A patch of protein surface that mixes acidic and basic side chains with small nonpolar ones poses a double problem: a binder must cover the greasy parts without leaving buried charges unpartnered. Here the patch belongs to a bacterial short chain dehydrogenase, and the binder is a nanobody.

Target sequence: MGKLTGKTALITGALQGIGEGIARTFARHGANLILLDISPEIEKLADELCGRGHRCTAVVADVRDPASVAAAIKRAKEKEGRIDILVNNAGVCRLGSFLDMSDDDRDFHIDINIKGVWNVTKAVLPEMIARKDGRIVMMSSVTGDMVADPGETAYALTKAAIVGLTKSLAVEYAQSGIRVNAICPGYVRTPMAESIAASRTRKIQSRC

Starting nanobody: EVQLVESGGGLVQAGGSLRLSCVASGIISSSSTMAWYRQPPGNERDWVATIYKKSADYADSVKGRFTVSRDNAKNTLYLQMNSLEPEDTATYYCWDIAEAIWGQGTLVTVSS

The two are predicted to dock like this:
Amino acid sequence: MGKLTGKTALITGALQGIGEGIARTFARHGANLILLDISPEIEKLADELCGRGHRCTAVVADVRDPASVAAAIKRAKEKEGRIDILVNNAGVCRLGSFLDMSDDDRDFHIDINIKGVWNVTKAVLPEMIARKDGRIVMMSSVTGDMVADPGETAYALTKAAIVGLTKSLAVEYAQSGIRVNAICPGYVRTPMAESIAASRTRKIQSRC
Amino acid sequence: EVQLVESGGGLVQAGGSLRLSCVASGIISSSSTMAWYRQPPGNERDWVATIYKKSADYADSVKGRFTVSRDNAKNTLYLQMNSLEPEDTATYYCWDIAEAIWGQGTLVTVSS
């Protein structure tokens, strides 16, 4: 069944892992896709999905760079017209004990996992507000909110921050018709979250 | 309008070093993300390194041997390649993500 027919979804970090799984699952459910990745190889995935009869556009952007994000979103909207669903999936995890982790590696996590989500969300949200319709999915983790693993402190910090961002945006924009949810792999109850959870089980992204 | 021109390739023996340059002919944002890719003979392009401001990231196969840097005053991206191995033989390309443009490539050949 085409549960997402007529919807356009922007997926960040879509080239591989969980992002690729989400992209393939959303396509099977009828979504039009905008696939965003820092790698130009995202174009090959888009071509493959188009070859299977799906509507799919690739854009290359670095989520850390607001100008890169803005340019990519503009190009995508010129082709697809609208974005109904945003999946903030781009993220990184570099292992390192707290005392040994360099400030550069700490900032790498923050710039991608926090600021990257901020940049993409801020680029997409105004259109959704104007239409009073939009869904934003934040890919998070139980690590940092409910549990902790050694060597993942910077990662856990950023994923806990995403929970806070999710809650704040959900409250702030509820009356604007915007739904904002976080997905922690392994627990999901909405149809869109169930689609994401199903795609995750094939290819759990390497934690690092 | 922007063009990227790589240089510095050549023949080098295993264990040697080279520094590649990529010069932009137009105005490029100093905060633009830039990258190095390489295409080994008969193979597809592989990612090598990315730089955004001072933040650099590397493919596992080159970590510790290659260093990417940029000189914004000269509109130039560099790739310092040390401890070269025959597997590093490839045409090396620079890539500007925001402008969505590639350079023409510079050939690096590493002999045993």

All structures and outcomes here are computed rather than measured, with binding judged from modelled interfaces. Numbering runs sequentially along each chain, not by an antibody scheme.

At the start, the binder's CDR2 loop places Tyr52 against target Arg64 and Asp65, Ser55 against Arg64, and Asp57 against Arg94. In CDR3, Ile97 rests on target Ile38, Val60 and Ala61, while Thr33 of CDR1 hydrogen-bonds to target Asp62. From the framework, Tyr37 touches target Pro40 and Glu44 pairs with target Lys44. Each design changes the parent sequence, meaning the best binder so far, and is compared with it.

Is changing Ser55 to Leu harmful or helpful? Harmful, the prediction suggests. Serine hydrogen-bonds to target Arg64, which leucine's side chain cannot do, and the design has no reliable modelled position on the target.

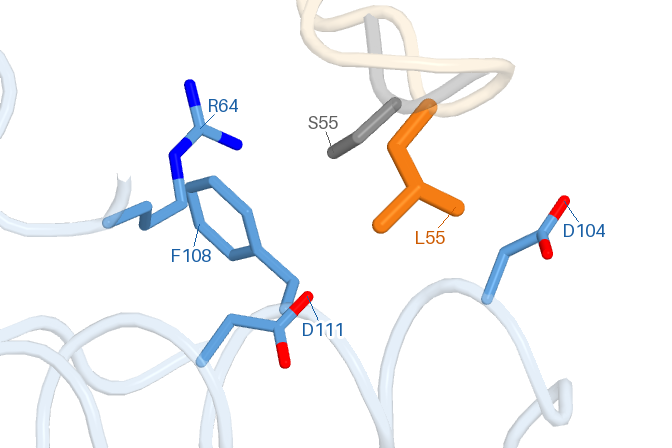
Ser55 to Leu, with the old side chain gray, the new one orange, and target Arg64, Asp104, Phe108 and Asp111 blue. The close-ups each come from a single predicted structure, whose polar contacts are dashed; the discussion ignores those that don't recur across predictions.

Does a design with Tyr52 to Asp and Ile97 to Trp show higher predicted affinity than the parent sequence? No, far lower. No dependable complex emerges. Losing the ring against target Arg64 and crowding the patch around target Val60 could both matter, but their effects cannot be separated.

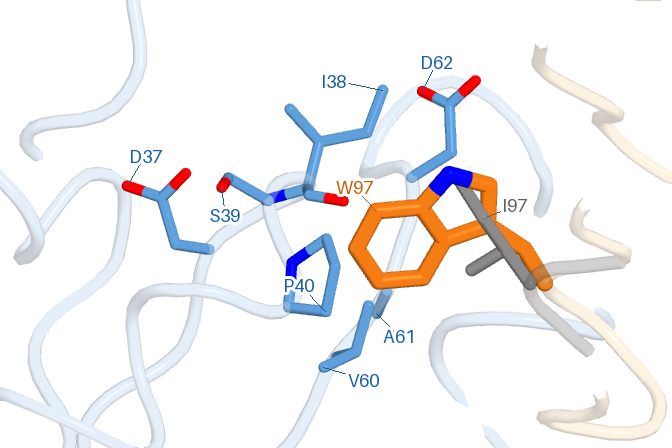
Ile97 to Trp, laid onto the parent's pose, near target Ile38, Val60 and Ala61.

Do Tyr52 to Glu and Ile97 to Asp together bring a gain in affinity? No, predicted affinity drops steeply, and the binder's placement becomes uncertain. Two packing side chains become acids near target Asp62 and Asp65, so repulsion may add to the lost contact.

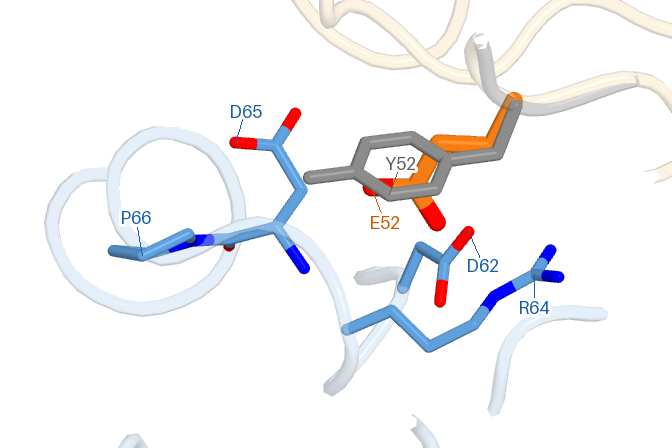
Tyr52 to Glu, laid onto the parent's pose, near target Asp62, Arg64 and Asp65.

Does Ser55 to Tyr hurt or help? It hurts predicted binding, leaving no trustworthy pose. Tyrosine keeps a hydroxyl but holds it much farther out, so the hydrogen bond to target Arg64 probably depends on serine's small size too.

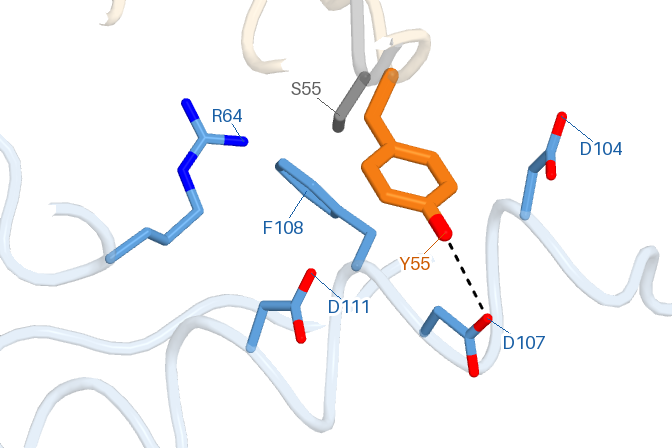
Ser55 to Tyr beside target Arg64, Asp107 and Phe108.

Is modelled affinity enhanced by Tyr52 to Gln? No, it is diminished. Glutamine still lies against target Arg64 but loses the hydrogen bond to that residue's backbone and the contact with Asp65. A new backbone hydrogen bond between binder Ala56 and target Arg94 apparently fails to compensate.

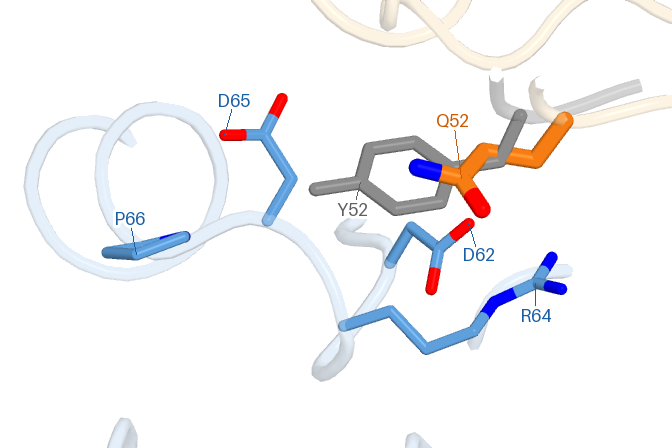
Tyr52 to Gln beside target Asp62, Arg64, Asp65 and Pro66.

Is Tyr52 to Arg a gain-of-affinity change? No, it greatly reduces predicted affinity, and the binder cannot be placed with confidence. Arginine might pair with the target's nearby aspartates, but it would also put a positive charge where the neutral ring meets target Arg64.

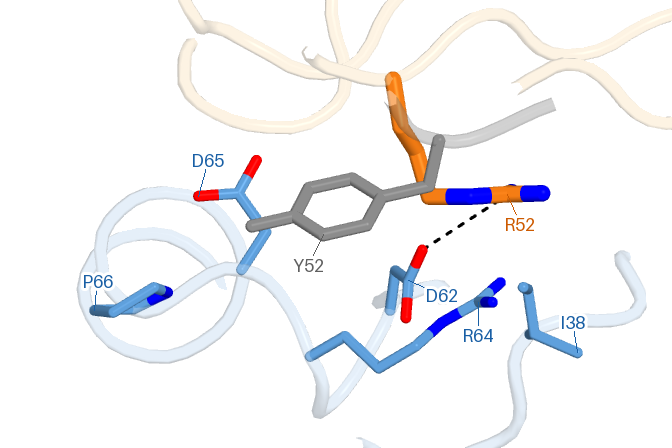
Tyr52 to Arg among target Asp62, Arg64 and Asp65.

Is Ala56 to Thr harmful or helpful? Helpful, by the prediction. Alanine at this CDR2 position only grazes target Arg94, whereas threonine makes a backbone hydrogen bond with it. The branched side chain may steady the loop in a suitable shape. Thr56 joins the parent sequence.

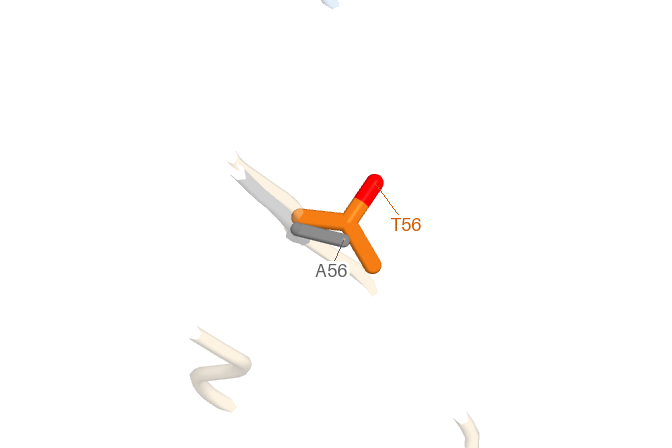
Ala56 to Thr, with no target residue close enough to be drawn.

Does the Ala98 to Leu design show enhanced affinity over this parent sequence? Yes, its predicted affinity is enhanced. Alanine makes no lasting contact, while leucine reaches from CDR3 to target Ala67. The added nonpolar contact seems to outweigh binder Trp95 losing touch with target Pro40, and Leu98 is carried forward.

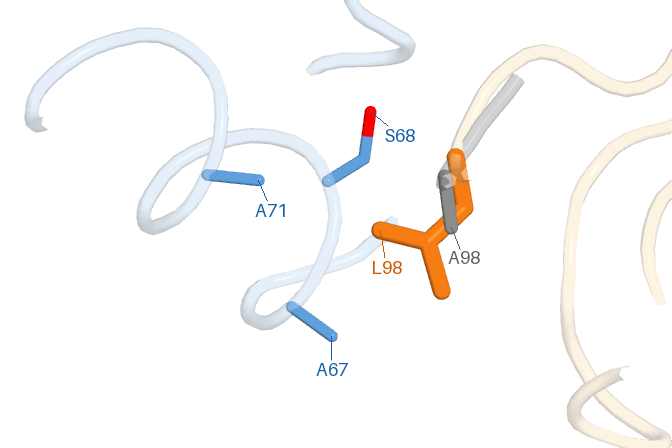
Ala98 to Leu beside target Ala67, Ser68 and Ala71.

Is there affinity to gain from Tyr52 to Asn with Asp57 to Trp? No, computed affinity falls sharply, with no convincing bound arrangement. The pair removes both the ring on target Arg64 and the salt bridge to target Arg94, and either loss could be responsible.

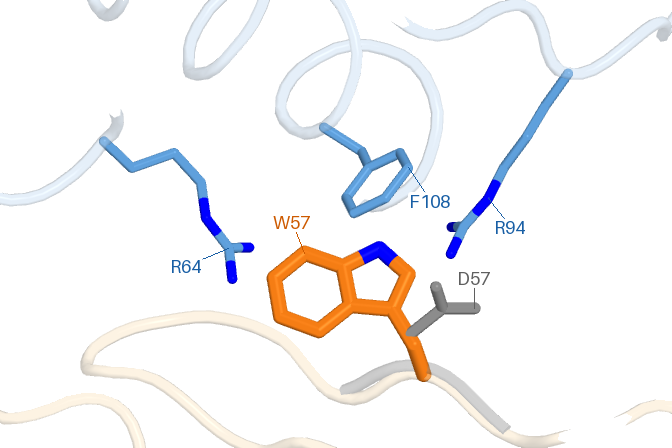
Asp57 to Trp, laid onto the parent's pose, near target Arg64, Arg94 and Phe108.

Does Ile97 to Val harm or help? Neither, apparently, as predicted binding is about the same. Isoleucine now touches target Ile38, Val60, Ala61 and Asp62, and the shorter valine keeps only Ala61. Binder Trp95 regains target Pro40, perhaps offsetting the loss. The parent sequence keeps Ile97.

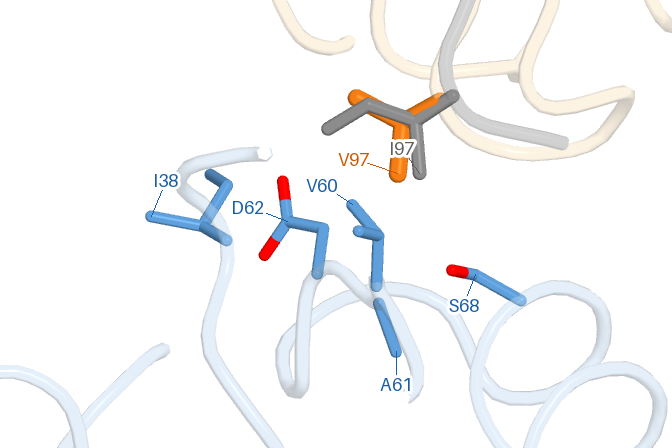
Ile97 to Val beside target Ile38, Val60, Ala61 and Asp62.

Is a design with Tyr52 to Pro and Ile97 to Asn expected to bind more tightly than the parent sequence? No, far more weakly, and its pose is unresolved. Proline may distort CDR2, while asparagine offers a polar amide to the target's greasy Ile38 and Val60, though neither is tested alone.

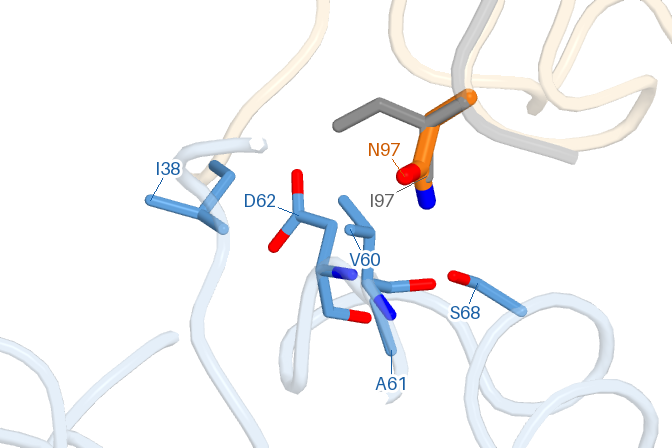
Ile97 to Asn, laid onto the parent's pose, near target Ile38, Val60 and Ala61.

Does Tyr52 to Leu raise affinity? No, it lowers predicted affinity greatly. Leucine still touches target Arg64 but gives up Asp65 and the hydrogen bond to the Arg64 backbone. Nonpolar bulk alone seems a poor substitute for tyrosine's flat ring and polar tip.

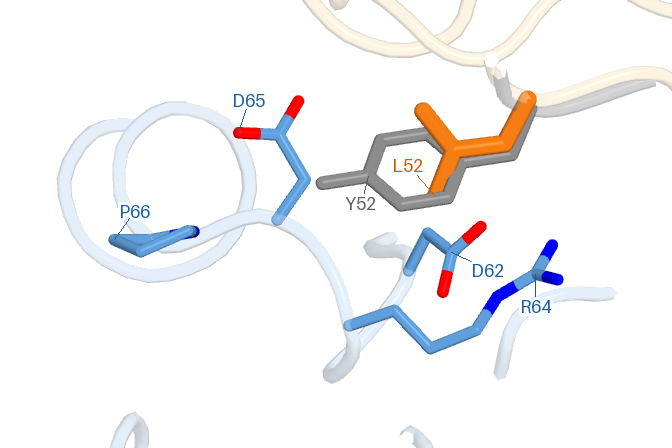
Tyr52 to Leu beside target Asp62, Arg64 and Asp65.

Is Leu98 to Val a hindrance or a help? A hindrance, as modelled. Valine keeps target Ala67 and adds contact with Ser68 and a backbone hydrogen bond with Arg75, while binder Thr33 gains hydrogen bonds to target Asp65. These added contacts do not explain the decline.

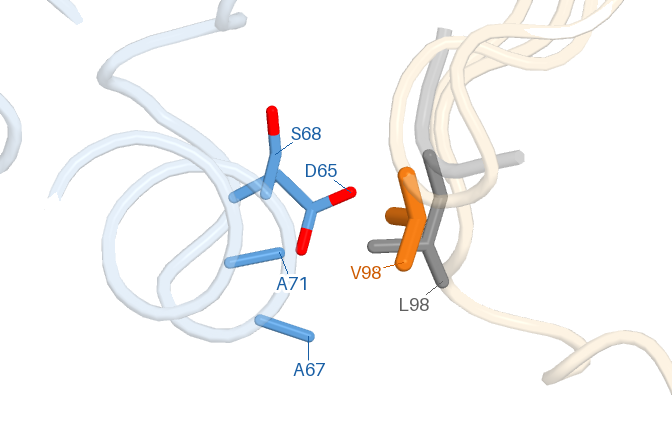
Leu98 to Val beside target Asp65, Ala67, Ser68 and Ala71.

Does combining Met34 to Arg with Ala100 to Pro enhance affinity? Yes, the computed affinity rises. Proline in CDR3 settles against target Val60, where alanine has no regular contact, while position 34 in CDR1 has no steady partner before or after. The proline contact is a plausible cause, but no design isolates it. Both changes enter the parent sequence.

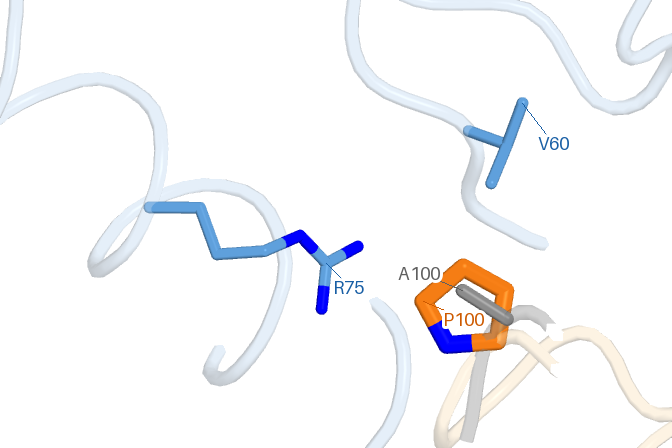
Ala100 to Pro beside target Val60 and Arg75.

Is Tyr52 to Glu, on its own, a gain-of-affinity change? No, predicted affinity is much reduced, and no credible pose remains. In this parent sequence tyrosine lies on target Arg64 and Asp65 without its earlier hydrogen bond, suggesting that the ring itself matters. Glutamate may also be repelled by Asp65.

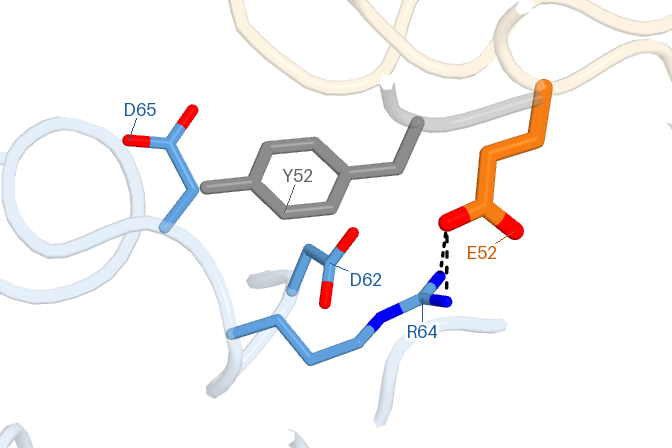
Tyr52 to Glu beside target Asp62, Arg64 and Asp65.

Is Asp57 to Glu harmful or helpful? Harmful, going by the prediction. The longer acid moves its salt bridge from target Arg94 to Arg64 and touches Phe108. Meanwhile binder Thr56 loses its bond to Arg94, and binder Pro100 leaves target Val60. Reach appears to matter even when charge is preserved.

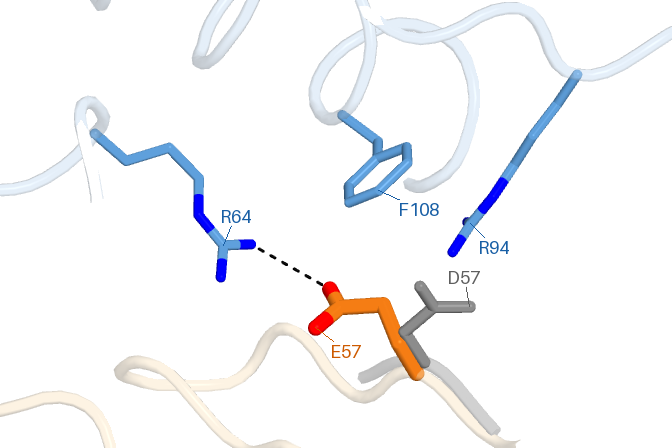
Asp57 to Glu among target Arg64, Arg94 and Phe108.

The best design overall carries Met34 to Arg, Ala56 to Thr, Ala98 to Leu and Ala100 to Pro. It is predicted to bind far better than the starting nanobody, with a confidently modelled interface.

Final sequence: EVQLVESGGGLVQAGGSLRLSCVASGIISSSSTRAWYRQPPGNERDWVATIYKKSTDYADSVKGRFTVSRDNAKNTLYLQMNSLEPEDTATYYCWDILEPIWGQGTLVTVSS

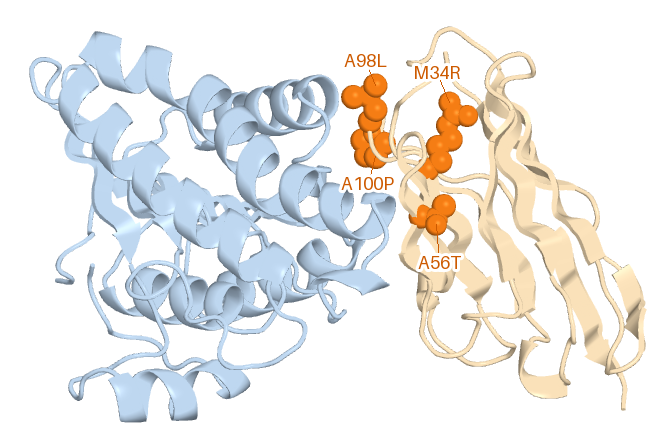
The whole final complex, with the target pale blue, the binder pale orange and the changed side chains as orange spheres.

Against this target, the predictions favor a closely fitted CDR2: tyrosine at 52 lying on target Arg64 and Asp65, a small hydroxyl at 55 for Arg64, and threonine at 56 with a short acid at 57 for Arg94. In CDR3 they favor nonpolar side chains: isoleucine or valine at 97 by target Ala61, leucine at 98 on Ala67, and proline at 100 on Val60, tested only alongside binder Arg34. Around these, binder Thr33 meets target Asp62, binder Glu44 pairs with target Lys44, and the binder's aromatic Tyr37, Trp95 and Trp102 cover target Pro40, though no change tests them.

Above all, the predictions argue against replacing the binder's Tyr52. They also disfavor bulk at 55, a longer acid at 57 and the shorter valine at 98. Polar or very large residues at 97 and tryptophan at 57 remain suspect but unproven, since each appears only together with the loss of Tyr52.